A Small Helical Binder on GTP Cyclohydrolase III

The surface at issue belongs to GTP cyclohydrolase III, an archaeal enzyme that acts on GTP. The part covered by the binder is mostly helical, with strands and loops contributing the rest. It mixes exposed apolar side chains with several basic ones.

Target sequence: MQLTLVQLDNYGPWTVKPSPKPEPYIQSLQGRLFSDIEEEFSARGGLVFSTRFDNMLAVSNGISLEEHENIQEKIHEKYPVTFSMGVGVAEEPYEAQRVASDALRKAGGSRSPDRKGALVGKTLESADGNLVQIAHIDVNHSTSLTNNNPIYDTHHLIQRVHLALMSSLVPFGALVFYMGGDNFMAPSNGLNENNLSAVFEKIKRGLGAGLKAGVGIGVNAVESARLASQGLHDIRNGSSEKQIIFRYSDGKMKAEN

Starting binder sequence: GDDDIDREIRRAWRRLAPNNPELQALAQVYDAFFDDDDDGDFPFSDEEIERLMDRYWNFLFWS

Backbone model:
Amino acid sequence: MQLTLVQLDNYGPWTVKPSPKPEPYIQSLQGRLFSDIEEEFSARGGLVFSTRFDNMLAVSNGISLEEHENIQEKIHEKYPVTFSMGVGVAEEPYEAQRVASDALRKAGGSRSPDRKGALVGKTLESADGNLVQIAHIDVNHSTSLTNNNPIYDTHHLIQRVHLALMSSLVPFGALVFYMGGDNFMAPSNGLNENNLSAVFEKIKRGLGAGLKAGVGIGVNAVESARLASQGLHDIRNGSSEKQIIFRYSDGKMKAEN
Amino acid sequence: GDDDIDREIRRAWRRLAPNNPELQALAQVYDAFFDDDDDGDFPFSDEEIERLMDRYWNFLFWS
Repeated sequence: MQLTLVQLDNYGPWTVKPSPKPEPYIQSLQGRLFSDIEEEFSARGGLVFSTRFDNMLAVSNGISLEEHENIQEKIHEKYPVTFSMGVGVAEEPYEAQRVASDALRKAGGSRSPDRKGALVGKTLESADGNLVQIAHIDVNHSTSLTNNNPIYDTHHLIQRVHLALMSSLVPFGALVFYMGGDNFMAPSNGLNENNLSAVFEKIKRGLGAGLKAGVGIGVNAVESARLASQGLHDIRNGSSEKQIIFRYSDGKMKAEN
Repeated sequence: GDDDIDREIRRAWRRLAPNNPELQALAQVYDAFFDDDDDGDFPFSDEEIERLMDRYWNFLFWS
């Protein structure tokens, strides 16, 4: 699979030099910049995850190095800041991210005044056999811990679930992103249903949080995310009693699971 | 089952974490959640969770 690390150049220093930028200006800039980056990647079948404002990770299968350059040029025309990108390819998301990060690090640190709009790394040469797997994970609202807890304790539980998923799924090469509310998305190539189910059961016993997921397997991130959300919808609406549903780009769902 | 997945995850962390100090923090999170000797109290405050999350994301993004 292909991942693109998107990292703002010298952003921390820029926010305070020559003097601190007003907070409403910074928040508005951050929102617009993320929206524009997501729109450019999603128009080409990519999906962007943000964990902190100055760092984003895109599942970028099907996006050429030339297309990355075009995205970078287009957005740089609109903004007083630049961003650099590292592109990594591997079988699993964790390794692809590590390759992307190593490539970008060779182009200079995020706080380096000399790094401006770098584009480094390698893209997939062919889409053949290079599918994307994305899990859309949701916390069951019917658990006794979530139904009777104060709002603060509910947020605490969601943070614990996020950490439990990260610590349990990184060994399978997966990455887990918080999507708001009680939802997560995980690029998860190489993670099978049995291992995902076993992790969910372990979290239910350890934290009291029941989990469900749709898992999409498609030719790019947008397709795989759509398939994942369809699988999750079928669980939510009661069309299936399964905890986990896999959906594939040809519309087939494996029956023997 | 659960015992098989737990052994697989712990074996993987023992392989990964000694060679990468940033991954040691995430391996300790796994141990804290799923230690068989745990009395059920989660050992991390909200502030510690935020620091662990920041450490993990800094590791991924090296920033």

On the target, L163, A164, M166, V170 and F172 offer apolar surface, while R160, K202 and R205 carry positive charge. The binder answers with three helices. In helix 1, D2 and D6 pair with R205 and K202, and W13 hydrogen-bonds through its side chain to the backbone of S167. Helix 2 brings F33 and F34, and helix 3 brings M53, Y56, W57 and L60. Structures and outcomes alike are computed, not measured: each verdict reflects how favorably a structure prediction model judged that variant's interface. Every trial altered the working design, which was replaced only when a variant was predicted to be better.

Trial 1. F34L on helix 2 and M53A on helix 3 were made together. Introduced into the binder, the pair gave a predicted affinity that was compromised, and the starting design remained the working design. F34 had lain against the target's K202 and I203, and M53 against H162, L163 and M166. The variant could not be placed reliably, so its new contacts are unknown. M53A removes much apolar bulk, which may have hurt, but the two changes cannot be separated.

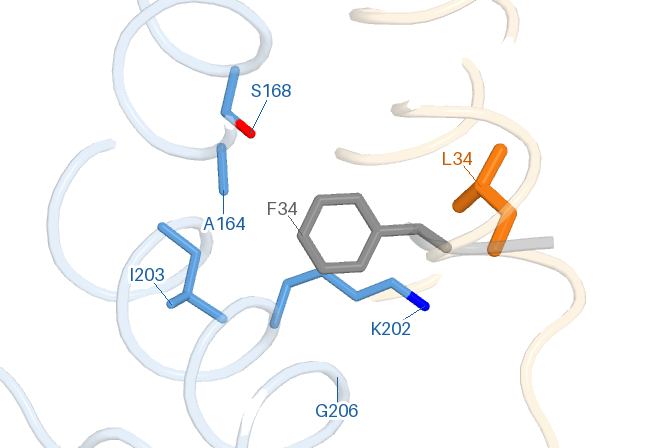
F34L in trial 1, with the old side chain gray, the new one orange, and the target's K202, I203 and neighboring residues blue. In every panel, a dashed line is a polar contact in that particular model; a bond that most other predictions lack is treated as absent in the text.

Trial 2. A12T was made on helix 1. Its predicted effect was unfavorable for binding, and the working design stood. A12 had rested on the target's P171. With threonine the model gave no dependable placement. The added side chain is small and polar, and perhaps gained too little beside a proline to repay its presence.

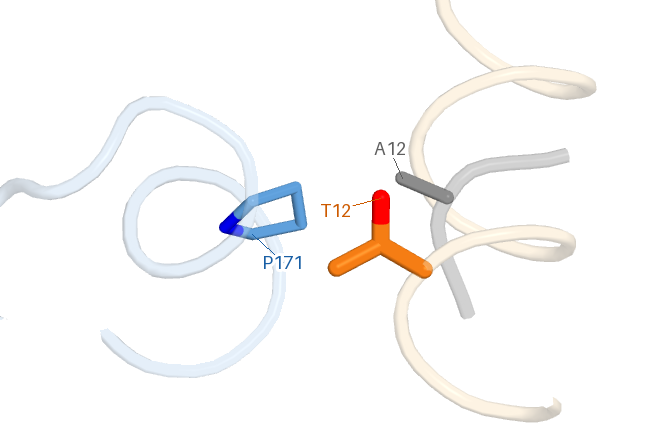
A12T beside the target's P171.

Trial 3. I5K on helix 1 was joined by V29M on helix 2. With both, the overall complex was predicted to be more loosely bound, and neither was kept. I5 had touched the target's F172, N195 and A198, and V29 had touched L163. The new pose was too uncertain to read. Lysine puts a charge where an apolar side chain had met F172 and A198, a likely cost, though V29M may have contributed.

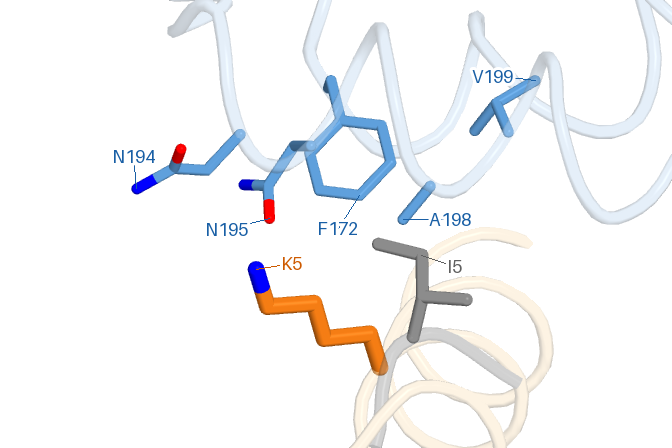
I5K laid onto the earlier design's pose, near the target's F172, N195 and A198.

Trial 4. I9M was made on helix 1. It appeared detrimental to binding in the prediction, and I9 was retained. The isoleucine had sat against the target's S168 and F172; no trustworthy contacts were available for the methionine. Both side chains are apolar, so the contacts do not explain the loss.

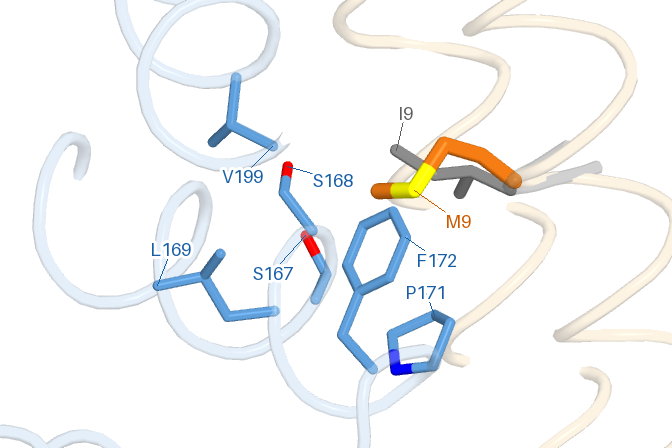
I9M near the target's S168 and F172.

Trial 5. F33A was made on helix 2. Introduced into the binder, it gave a predicted affinity that was compromised, and the working design was unchanged. F33 had reached the target's R160, L163, A164 and L207. The variant's position was left unresolved. Alanine is far smaller than phenylalanine, so the probable cause is lost apolar contact.

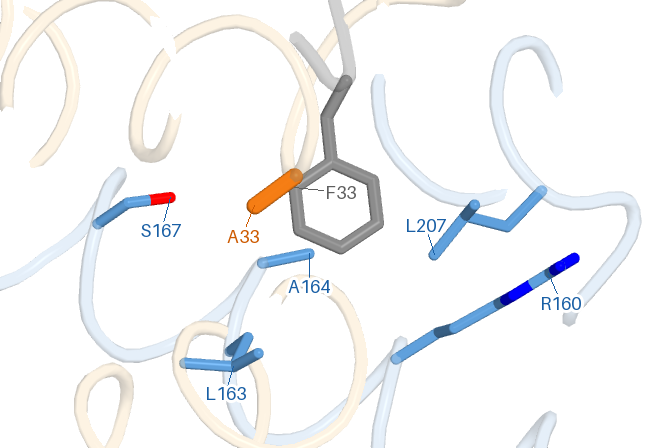
F33A laid onto the earlier design's pose, near the target's R160, L163, A164 and L207.

Trial 6. Y30F on helix 2 was paired with S63H near the end of the chain. The predicted effect was unfavorable for binding, and both original residues stayed. Y30 had rested on the target's S167 and S168, while S63 had no steady partner. The model did not settle on a pose for the pair. Y30F removes a hydroxyl that could suit those serines, but the loss may equally have come from the histidine.

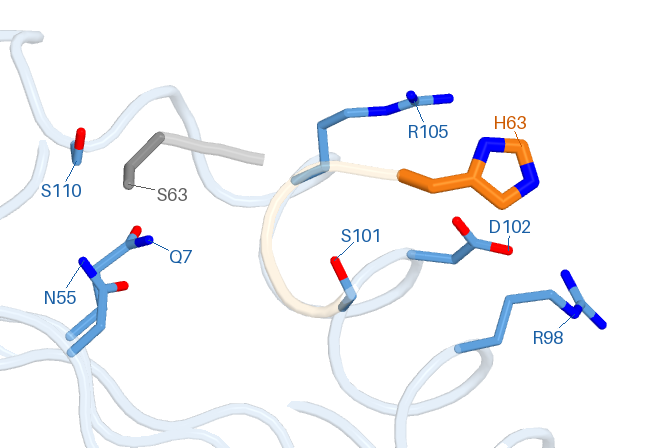
S63H laid onto the earlier design's pose, with the target's N55, R98, S101 and R105 among the residues drawn.

Trial 7. A12R was made on helix 1. With it, the overall complex was predicted to be far more tightly bound, and the variant became the working design. A12 had touched only the target's P171. R12 touched both P171 and F172, and its side chain hydrogen-bonded to the backbone of P171. Arginine's length and hydrogen-bonding capacity probably account for much of the gain. Elsewhere, I5 gained V199 and L26 lost S167.

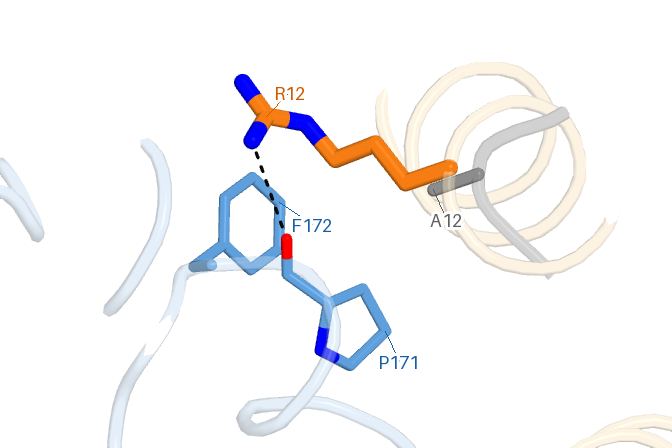
A12R with the target's P171 and F172.

Trial 8. D2V was made on helix 1. It appeared inconsequential for binding in the prediction, so the working design kept D2. The aspartate had formed a salt bridge with the target's R205. V2 lost that pairing but touched E201, K202 and R205. Added contact may have offset the lost charge pairing. The model also showed small gains and losses elsewhere, including a new salt bridge from the binder's D54 to the target's R52.

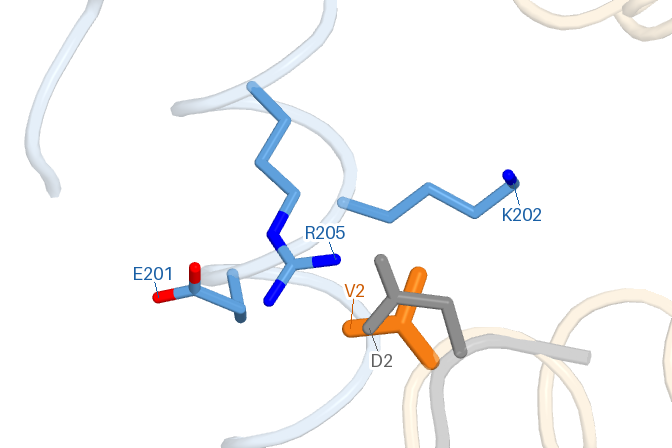
D2V with the target's E201, K202 and R205.

Trial 9. W13L on helix 1 and W57E on helix 3 were made together. Introduced into the binder, they gave a predicted affinity that was compromised, and both tryptophans were retained. W13 had touched the target's S167, V170 and P171 and hydrogen-bonded to the backbone of S167; L13 kept only P171. W57 had covered T51, M166 and F177; E57 kept only T51. The loss of two large aromatic side chains is a reasonable explanation, with the blame undivided. New contacts by L26 and I49 did not make up the difference.

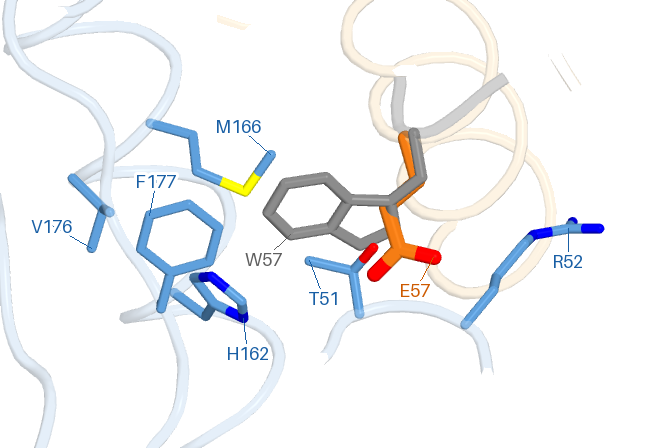
W57E with the target's T51, M166 and F177 among the residues drawn.

Trial 10. I49T and L60Y were made together on helix 3. Their predicted effect was strongly unfavorable for binding, and the working design stood. I49 had touched the target's L163. L60 had met Y94, Q97 and L175, with its backbone hydrogen-bonded to S101. None of these contacts could be traced in the variant. Both changes add a hydroxyl to a largely apolar position, a possible cause, but their shares are unknown.

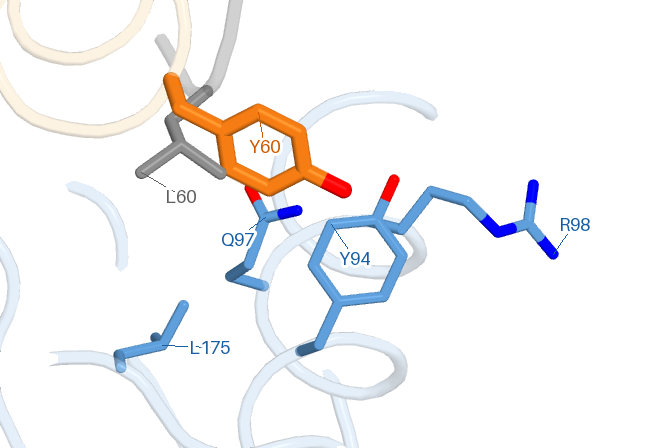
L60Y laid onto the earlier design's pose, near the target's Y94, Q97, R98 and L175.

Trial 11. F34Y was made on helix 2. With it, the overall complex was predicted to be far more loosely bound, and F34 stayed. The phenylalanine had rested against the target's K202 and I203, and the tyrosine had no reliable pose. The two side chains differ only by a hydroxyl, so the added polar group was probably unwelcome here.

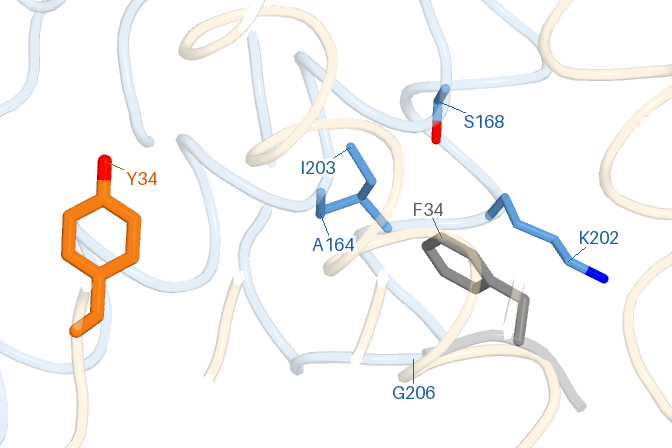
F34Y laid onto the earlier design's pose, near the target's K202 and I203.

Trial 12. F34V was made at the same helix 2 position. It appeared beneficial to binding in the prediction, and the variant became the working design, now carrying A12R and F34V. V34 kept K202 but gave up I203. Around it, L26 gained M166 and S167, while F33 gained K202 and lost L163 and L207. A smaller apolar side chain may have let its neighbors settle differently.

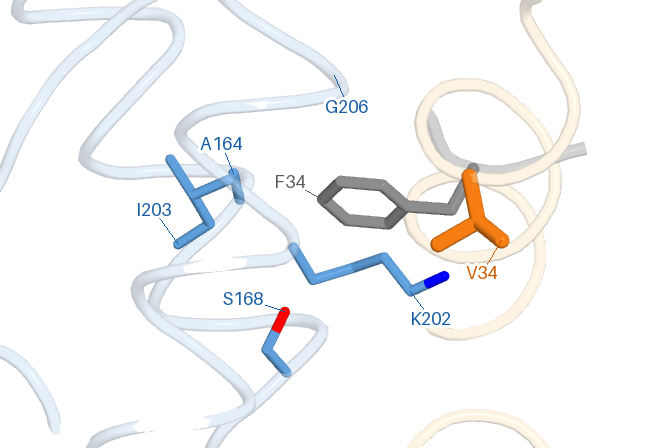
F34V with the target's K202 and I203 among the residues drawn.

Trial 13. L52M was made on helix 3. Introduced into the binder, it gave a predicted affinity that was conserved, so L52 was left in place. Both side chains touched the target's L163. They are similar in size and both apolar, which fits the even result.

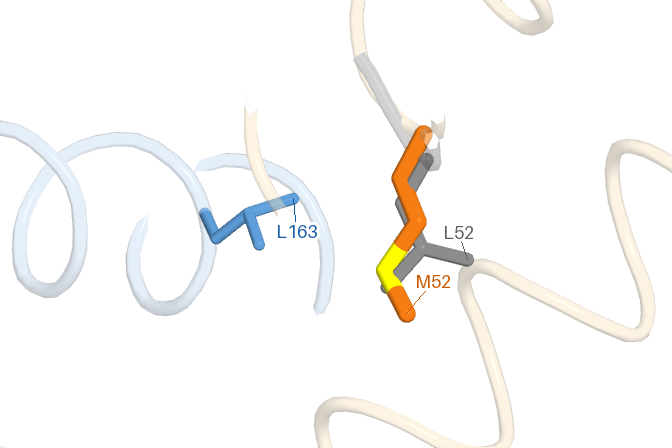
L52M against the target's L163.

Trial 14. Y56G was made on helix 3. Its predicted effect was strongly unfavorable for binding, and the working design kept Y56. The tyrosine had covered the target's M166 and V170. Glycine has no side chain with which to replace that cover, the likeliest reason for the loss. The variant's own pose was unclear.

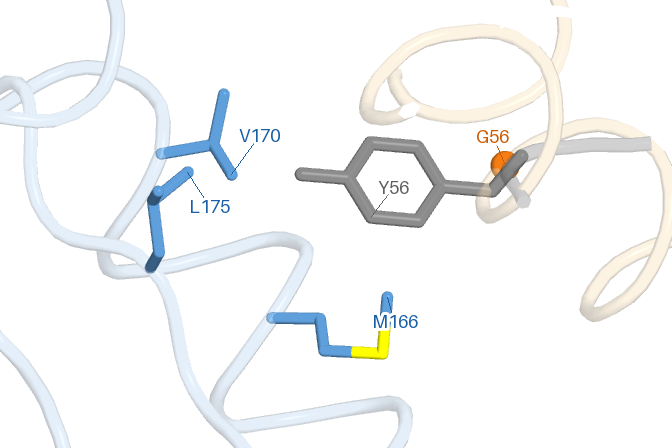
Y56G near the target's M166, V170 and L175.

Trial 15. R12Y was made on helix 1. With it, the overall complex was predicted to be far more loosely bound, and R12 was retained. The arginine had touched P171 and F172 and hydrogen-bonded to the backbone of P171. No contacts could be assigned to the tyrosine. It is also large, so bulk alone probably does not explain arginine's value here.

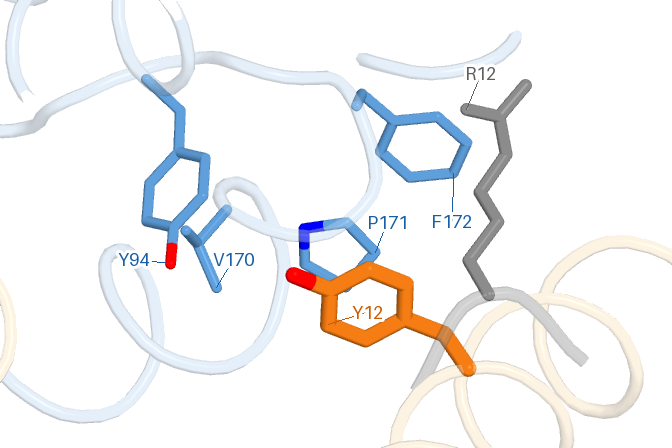
R12Y near the target's Y94, V170, P171 and F172.

Trial 16. L60M was made on helix 3. It appeared inconsequential for binding in the prediction, and L60 remained. M60 kept the target's Y94 and Q97 and the backbone hydrogen bond to S101, and added L175, while Y56 lost V170. One apolar side chain had replaced another of similar size, consistent with little net change.

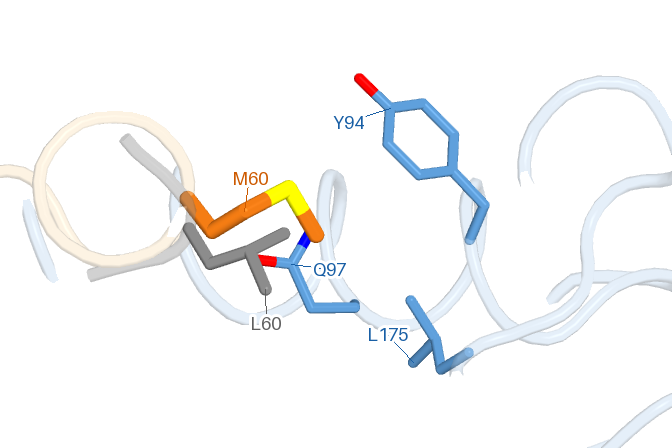
L60M with the target's Y94, Q97 and L175.

Trial 17. F33M on helix 2 and Y56F on helix 3 were made together. Introduced into the binder, they gave a predicted affinity that was improved, and both joined A12R and F34V in the working design. F33 had touched A164, K202 and I203; M33 touched K202, I203 and L207. Y56 had covered M166 and V170; F56 kept both and added Y94 and L175. Apolar contact was maintained at both positions, which may have helped, though neither change can claim the gain alone. F44 and W57 also gained contacts, while D46 lost a salt bridge with R160.

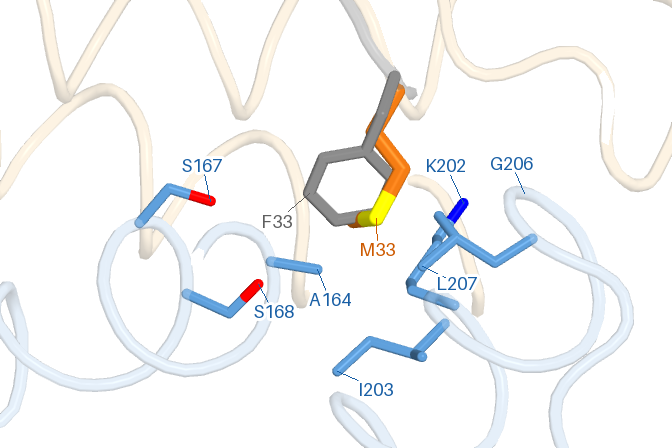
F33M with the target's K202, I203 and L207 among the residues drawn.

Trial 18. D39N in a loop and L52F on helix 3 were made together. Their predicted effect was unfavorable for binding, and the working design was unchanged. D39 had made only marginal contact with the target's R205 and G206, and N39 made none that lasted. F52 still touched L163, but M33 lost K202, F44 lost L163 and F56 lost Y94. The larger ring may have disturbed its neighbors, although D39N also removed a negative charge near R205.

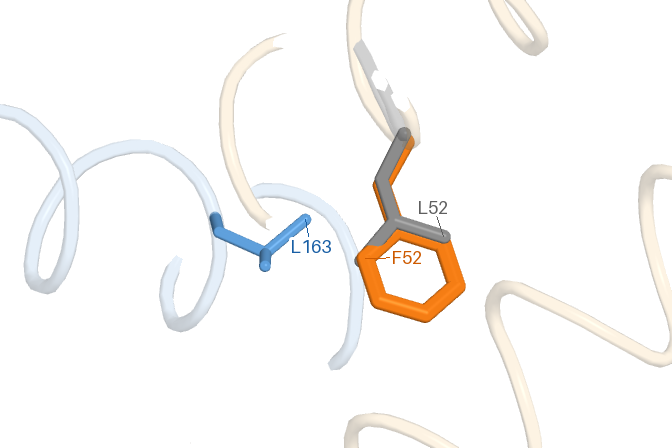
L52F against the target's L163.

The best design overall was therefore the one from trial 17, carrying A12R, F33M, F34V and Y56F. It was predicted to bind far better than the starting design.

Final binder sequence: GDDDIDREIRRRWRRLAPNNPELQALAQVYDAMVDDDDDGDFPFSDEEIERLMDRFWNFLFWS

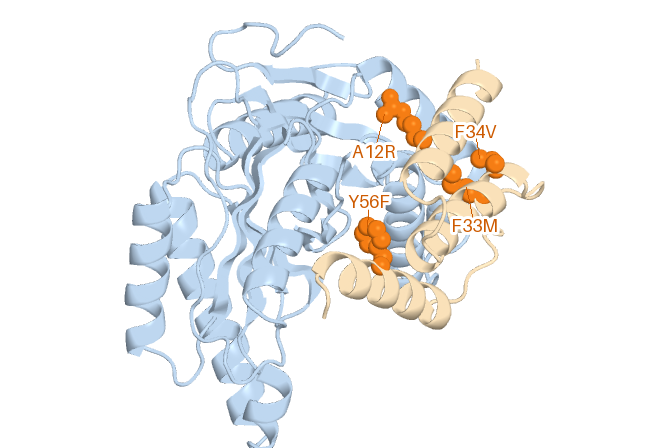
The whole final complex, with the target pale blue, the binder pale orange, and the side chains that differ from the start shown as orange spheres.

What this target wants from a binder, as far as the predictions show, is a broad apolar face with a few well-placed polar contacts. On helix 1, they favor arginine at position 12, where it reaches P171 and F172; alanine was weaker, and threonine and tyrosine fared poorly. Apolar residues at 5 and 9 meet F172, and the lysine tried at 5 came with a loss, though not alone.

On helix 2, position 33 favors an apolar side chain with reach, since alanine was too little. Position 34 favors valine over phenylalanine and disfavors tyrosine, yet V34 has no steady contact in the final model, so its benefit may be indirect.

On helix 3, position 56 needs a substantial side chain over M166 and V170. Phenylalanine served in a paired change, whereas glycine failed. Leucine or methionine suits positions 52 and 60. Keeping W13 and W57 is prudent, though they were tested only together.

Acidic residues near K202 and R205 make sensible charge pairs, but D2 proved replaceable by valine. The predictions advise against stripping bulk from positions 33 and 56, or adding a hydroxyl at 34. Where changes were made in pairs, the lesson for each position remains provisional.